Biochemist: This site asks for several kinds of chemistry at once. Greasy strand and helix residues sit beside acids, a buried-looking arginine and a proline-containing loop, so a binder has to offer both hydrophobic surface and well-placed charge. The target is a nonstructural protein from an unclassified member of the Microviridae, perhaps only one domain of it.

Target sequence: MHRKRVTMIQKMFSIYDQKSGTFHVPFFKPTHGEAERDFRSAVNDPKSTLNQYPDDFDLYYLGEYDSNVGKFAPLDSPNHCLKAVQCVNPKPLQN

The binder is an antibody Fv, numbered sequentially along each chain.

Starting heavy-chain and light-chain sequences: VH: EVQLVESGGDLVKPGGSLKLSCAASRFTFSKYYMSWVRQTPDKRLEWVATILNKRNKKYYPDSVKGRFTISRDNAKNTLYLQMSSLRSEDTAMYYCARLYEWLPEYWGQGTSVTVSS VL: DVVMTQTPLSLPVSLGDQASISCRSSQSLQYSSGNNYLHWYLQKPGQSPKVLMYKLKPFNSGVSDRFSGSGSGTDFTLKISRVEAEDLGVYFCSQDYDLTITFGAGTKLELK

Structural biologist: One caution first: the structures and the binding outcomes here are all computed estimates, and nobody has measured any of them.

Biochemist: Then I'm deciding whether to order the variant with heavy-chain Y33F+Y59W and light-chain Y31F+Y37I. In the first heavy-chain loop, Y33 sits against target V85 and V88, while Y59 grazes target D55. Light-chain Y31 covers target H80, C81 and L82, and Y37 lightly meets target L82 and Q86. Better or worse than the start?

Structural biologist: Worse; binding is predicted to drop a long way. The model finds no reliable pose, so there are no new contacts to read, and four simultaneous swaps leave the cause open. The start remains the incumbent.

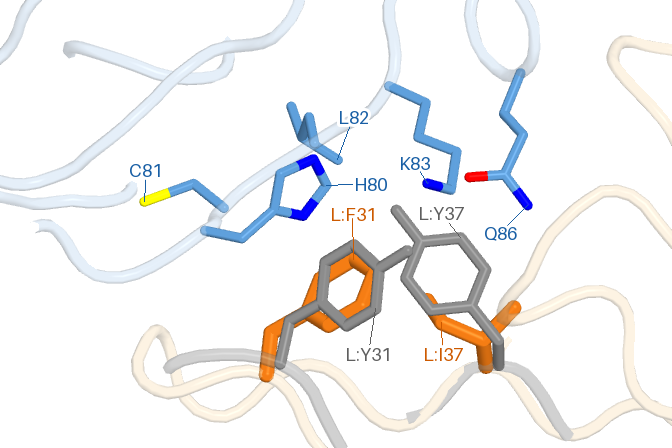
Light-chain Y31F and Y37I laid onto the earlier design's pose, with the old side chains gray, the new ones orange, and target H80, C81, L82, K83 and Q86 blue. The close-ups each come from a single predicted structure, whose polar contacts are dashed; only those that persist from model to model count as bonds in the text.

Biochemist: What about heavy-chain Y33F with light-chain Y37F? Those are the same two tyrosines, each losing only a hydroxyl. Worth it?

Structural biologist: Probably not; binding is predicted to fall far. Again no dependable pose emerges. The original contacts don't explain so large a loss from two small swaps. The start stays.

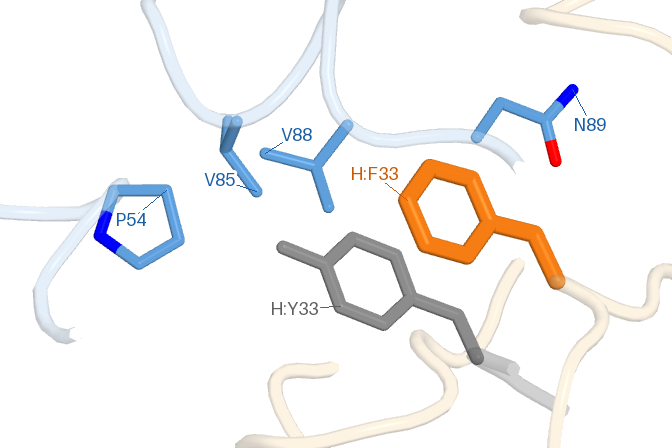
Heavy-chain Y33F, with target P54, V85, V88 and N89 drawn.

Biochemist: Which direction does binding move with heavy-chain K31E plus light-chain Y31R+S32L+Y97F? Heavy-chain K31 rests on target P90. Light-chain Y31 covers target H80, C81 and L82, S32 touches target N79 and hydrogen-bonds the backbone of H80, and Y97 grazes target K83 and Q86.

Structural biologist: Upward, by prediction, and plainly so. Heavy-chain E31 still rests on P90. Light-chain R31 hydrogen-bonds Q86 and the backbone of C81 while lying along L82, L32 moves onto target H32 and Y61, and F97 just grazes Q86. Heavy-chain Y33 also gains a hydrogen bond to the backbone of V85. Leucine's extra hydrophobic surface may help, but no single swap can claim the credit. All four carry forward in the new incumbent.

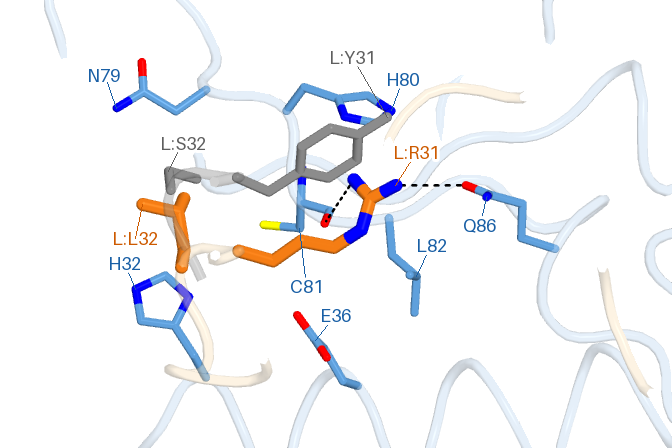
Light-chain Y31R and S32L, with target H32, E36, N79, H80, C81, L82 and Q86 drawn.

Biochemist: Next, heavy-chain E101N with light-chain L32I. E101, in the third heavy-chain loop, forms a salt bridge with target R40 and sits against C87; L32 covers target H32 and Y61. Does binding rise?

Structural biologist: No, it is predicted to fall steeply, with no trustworthy pose. Asparagine is neutral, so losing the charge opposite R40 is a likely contributor, though L32I came along too. The incumbent holds.

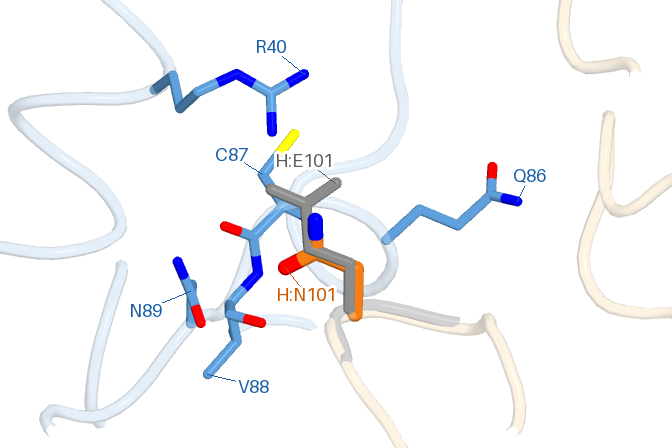
Heavy-chain E101N laid onto the earlier design's pose, with target R40, Q86, C87, V88 and N89 drawn.

Biochemist: Is the binder improved by heavy-chain Y32R+R55S? Y32 sits on target P90. R55, in the second loop, lies against target Y53 and pairs with D55, although target K19 is a like charge nearby.

Structural biologist: It appears not; a large loss is predicted, and the pose dissolves. Serine has neither the charge nor the length to replace R55's salt bridge, which may matter, but Y32R could be equally to blame. No change to the incumbent.

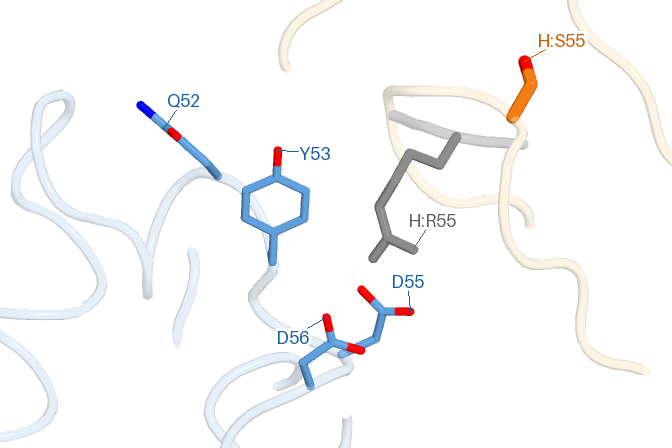
Heavy-chain R55S laid onto the earlier design's pose, with target Q52, Y53, D55 and D56 drawn.

Biochemist: Does heavy-chain L52M plus light-chain S33K+Y37I+K55R reduce binding? L52 touches target D55 and V85. S33 sits by target H32 and hydrogen-bonds E36, Y37 grazes R40 and L82, and K55 is a like charge near R40.

Structural biologist: Yes, a plain reduction is predicted. M52 now meets P54 and V85, while K33 and I37 hold nothing steadily, and R55 still faces R40 with the same charge. Some hydrogen bonds appear, including light-chain R31 to H80, but heavy-chain Y33 and Y100 each lose one. The lost S33 contacts may contribute. The incumbent is kept.

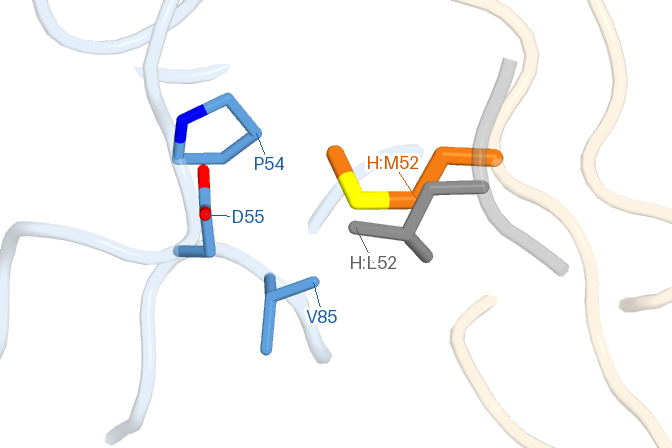
Heavy-chain L52M, with target P54, D55 and V85 drawn.

Biochemist: I'm weighing an order for heavy-chain Y32K+Y59N. Y32 rests on target P90, and Y59 grazes D55 and V85. Better or worse?

Structural biologist: Much worse, by prediction, without a usable pose. Lysine lacks the aromatic face that Y32 offers the proline, a plausible part of the loss; Y59N can't be separated from it. The incumbent stands.

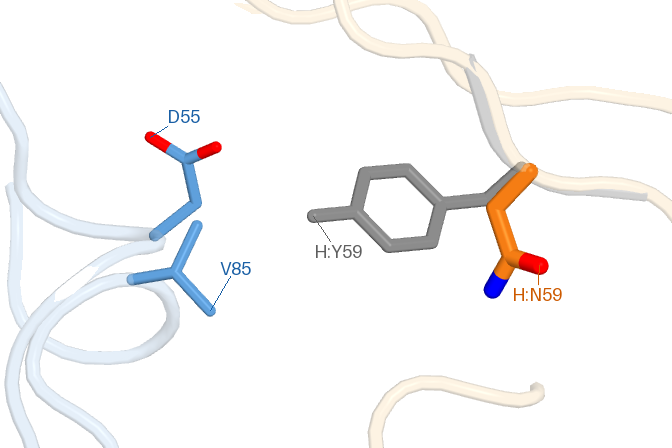
Heavy-chain Y59N laid onto the earlier design's pose, with target D55 and V85 drawn.

Biochemist: Thinking about heavy-chain Y59S+E101V. Y59 has those same light contacts, and E101 has its R40 salt bridge and C87 contact. Worth it?

Structural biologist: Probably not; a steep fall is predicted, and the complex isn't placed with any confidence. Valine can't pair with R40, which likely hurts, though Y59S is a second suspect. The incumbent is unchanged.

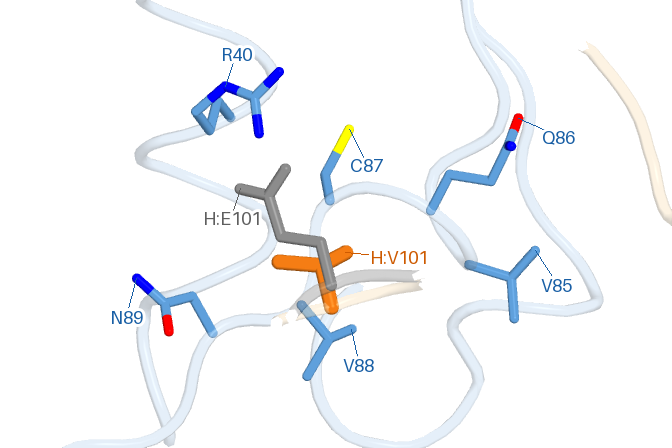
Heavy-chain E101V laid onto the earlier design's pose, with target R40, V85, Q86, C87, V88 and N89 drawn.

Biochemist: Which way does binding go with heavy-chain E101D and light-chain D98Y? The first keeps E101's charge; the second removes D98's salt bridge with target K83.

Structural biologist: Sharply downward, the model predicts, and again the pose is lost. Aspartate is shorter than glutamate, so it may not reach R40 as well, but D98Y clouds the reading. The incumbent remains.

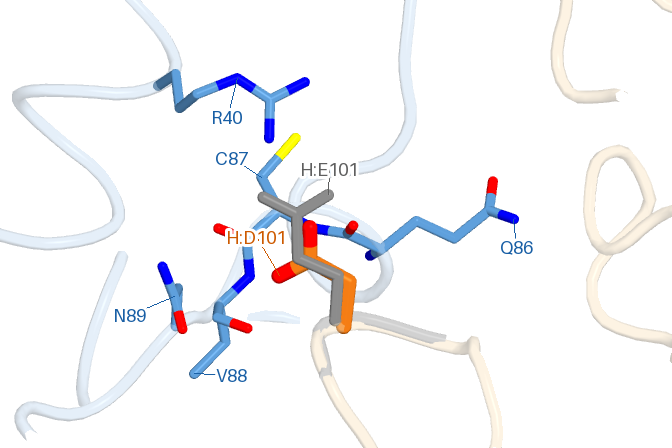
Heavy-chain E101D laid onto the earlier design's pose, with target R40, Q86, C87, V88 and N89 drawn.

Biochemist: Does binding rise after heavy-chain Y32R+Y59D with light-chain R31Y+N35D? Y32 meets P90, and Y59 grazes D55 and V85. R31 bonds Q86 and the C81 backbone and lies on L82, while N35 only brushes target E36.

Structural biologist: No, it is predicted to fall heavily, and no firm pose survives. Removing the aromatic ring from P90 is one likely cost among four swaps. The incumbent carries on.

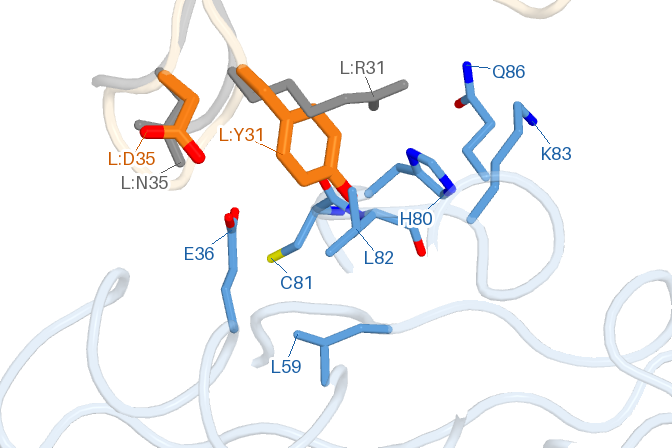
Light-chain R31Y and N35D laid onto the earlier design's pose, with target E36, L59, H80, C81, L82, K83 and Q86 drawn.

Biochemist: Is the binder improved by heavy-chain Y33F with light-chain S33A? Y33 sits against V85 and V88 and hydrogen-bonds the V85 backbone; S33 touches H32 and bonds E36.

Structural biologist: It appears so; a plain gain is predicted. F33 keeps V85 and V88, and A33 keeps H32, but both hydrogen bonds go. Light-chain R31 gains one to H80, while D98 loses its bridge to K83. Less polar side chains may suit these spots, though the contacts alone don't account for the gain. Both swaps join the incumbent.

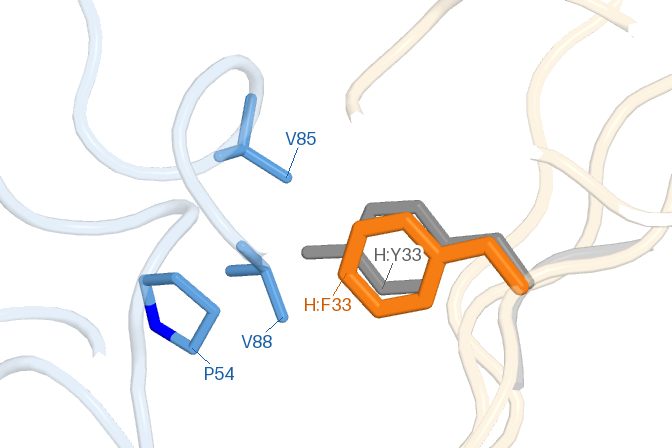
Heavy-chain Y33F, with target P54, V85 and V88 drawn.

Biochemist: Does heavy-chain W102D with light-chain N35K reduce binding? W102 covers target V85 and Q86, and N35 brushes E36.

Structural biologist: Yes, by a large predicted margin, with no credible pose. A small acid can't replace tryptophan's broad hydrophobic surface, the likelier problem, although N35K isn't cleared. The incumbent stays put.

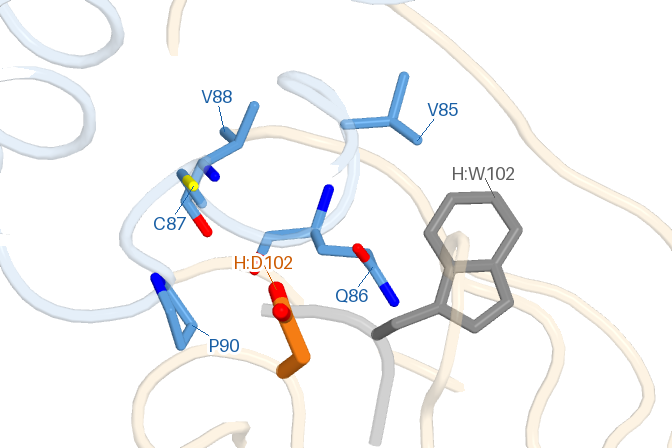
Heavy-chain W102D, with target V85, Q86, C87, V88 and P90 drawn.

Biochemist: Should I order heavy-chain E31Q+F33Y+E101D with light-chain A33G? E31 rests on P90, F33 on V85 and V88, and A33 on H32, with E101 paired to R40.

Structural biologist: The prediction is worse, and by a lot; the pose can't be trusted. The shorter acid at 101 may again be a cost, but four swaps share the result. The incumbent is retained.

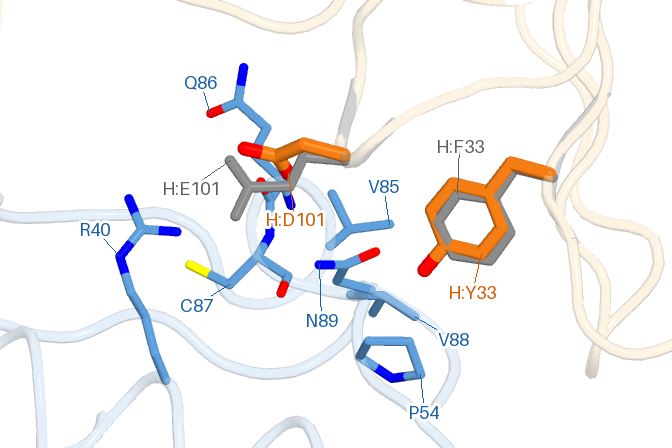
Heavy-chain E101D and F33Y laid onto the earlier design's pose, with target R40, P54, V85, Q86, C87, V88 and N89 drawn.

Biochemist: Heavy-chain Y32D plus light-chain L32V: worth it? Y32 sits on P90, and L32 on H32 and Y61.

Structural biologist: Probably not; binding is predicted to fall far. Here there are contacts to read: D32 forms a salt bridge with target K91, but P90 loses both Y32 and E31. V32 touches H32, N79 and C81, no longer Y61. The new charge pair apparently doesn't repay the lost hydrophobic contact. The incumbent holds.

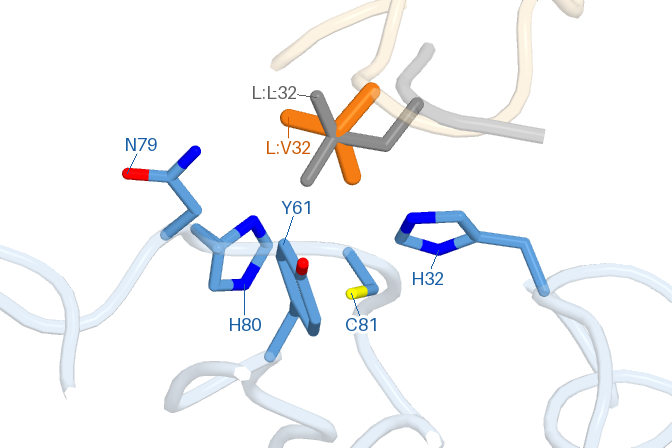
Light-chain L32V, with target H32, Y61, N79, H80 and C81 drawn.

Biochemist: Which direction for heavy-chain Y32I+Y59A? Y32 has its P90 contact, and Y59 its slight touch on D55 and V85.

Structural biologist: Far downward, by prediction, with the pose unresolved. Isoleucine is greasy but not aromatic, so the ring itself may matter at 32; Y59A leaves doubt. The incumbent is untouched.

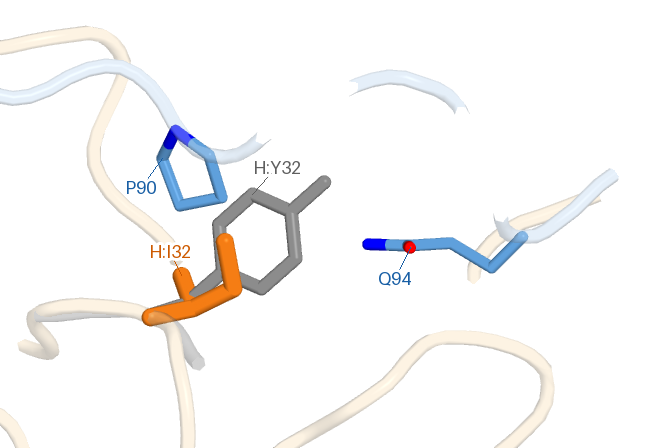
Heavy-chain Y32I laid onto the earlier design's pose, with target P90 and Q94 drawn.

Biochemist: Does binding rise with heavy-chain T28L+K54T+R55H and light-chain L99H? T28 has no steady contact, K54 hydrogen-bonds target N51, R55 pairs with D55 and lies on Y53, and L99 covers K83, V85 and Q86.

Structural biologist: No, a severe fall is predicted, and no pose is convincing. Histidine carries less positive charge than arginine and is more polar than leucine, so either histidine swap could hurt. The incumbent survives.

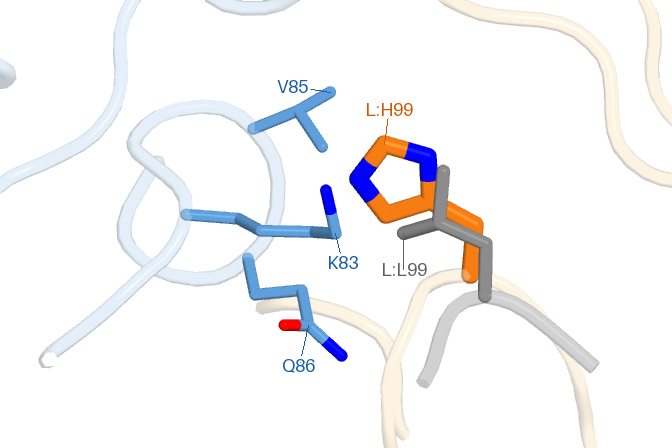
Light-chain L99H laid onto the earlier design's pose, with target K83, V85 and Q86 drawn.

Biochemist: Is the binder improved by heavy-chain E105D with light-chain D96S? E105 touches nothing steadily, and D96 hydrogen-bonds Q86 through its own backbone.

Structural biologist: It appears so; a plain gain is predicted. D105 still touches nothing, and S96 keeps the backbone bond, as expected when the side chain isn't making it. Heavy-chain K54 gains a bond to Q52, and E101 gains bonds to N89 and the V88 backbone. Heavy-chain L52 and light-chain L99 let go of V85, and R31 of H80. The extra polar contacts may outweigh those losses. Both swaps are carried forward.

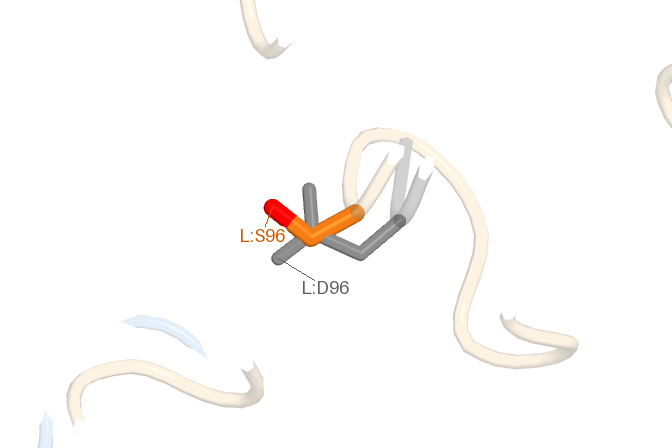
Light-chain D96S, with no target residue close enough to be drawn.

Biochemist: So which design ends up on top?

Structural biologist: This last incumbent, predicted to bind far better than the start. It combines heavy-chain K31E+Y33F+E105D with light-chain Y31R+S32L+S33A+D96S+Y97F.

Final heavy-chain and light-chain sequences: VH: EVQLVESGGDLVKPGGSLKLSCAASRFTFSEYFMSWVRQTPDKRLEWVATILNKRNKKYYPDSVKGRFTISRDNAKNTLYLQMSSLRSEDTAMYYCARLYEWLPDYWGQGTSVTVSS VL: DVVMTQTPLSLPVSLGDQASISCRSSQSLQRLAGNNYLHWYLQKPGQSPKVLMYKLKPFNSGVSDRFSGSGSGTDFTLKISRVEAEDLGVYFCSQSFDLTITFGAGTKLELK

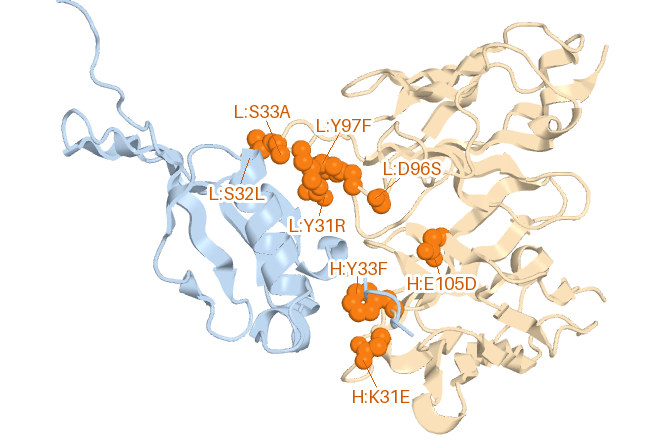
The whole final complex, with the target pale blue, the binder pale orange, and the side chains that differ from the start shown as orange spheres.

Biochemist: What does this target want from a binder?

Structural biologist: On the heavy chain, the predictions favor an aromatic at 32 against P90; R, K, D and I all sit in failing variants. They favor glutamate at 101 for R40, since N, V and even D accompany large losses. W102 supplies broad hydrophobic cover for V85 and Q86, and R55 a long positive arm for D55. Phenylalanine at 33 is acceptable in the best design, although it also appears in two early failures. Y59 is best left alone: five different replacements all coincide with steep falls, despite its slight contacts.

On the light chain, they favor arginine at 31 for Q86 and the C81 backbone, leucine at 32 for H32 and Y61, small alanine at 33, and leucine at 99. Keep Y37, which bonds R40 in the final model. Position 96 looks forgiving because its backbone does the work.

Avoid shortening or neutralizing the charged contacts, or putting polar groups where hydrophobic ones sit. Nearly every swap was tested in company, so these are leanings rather than proven rules.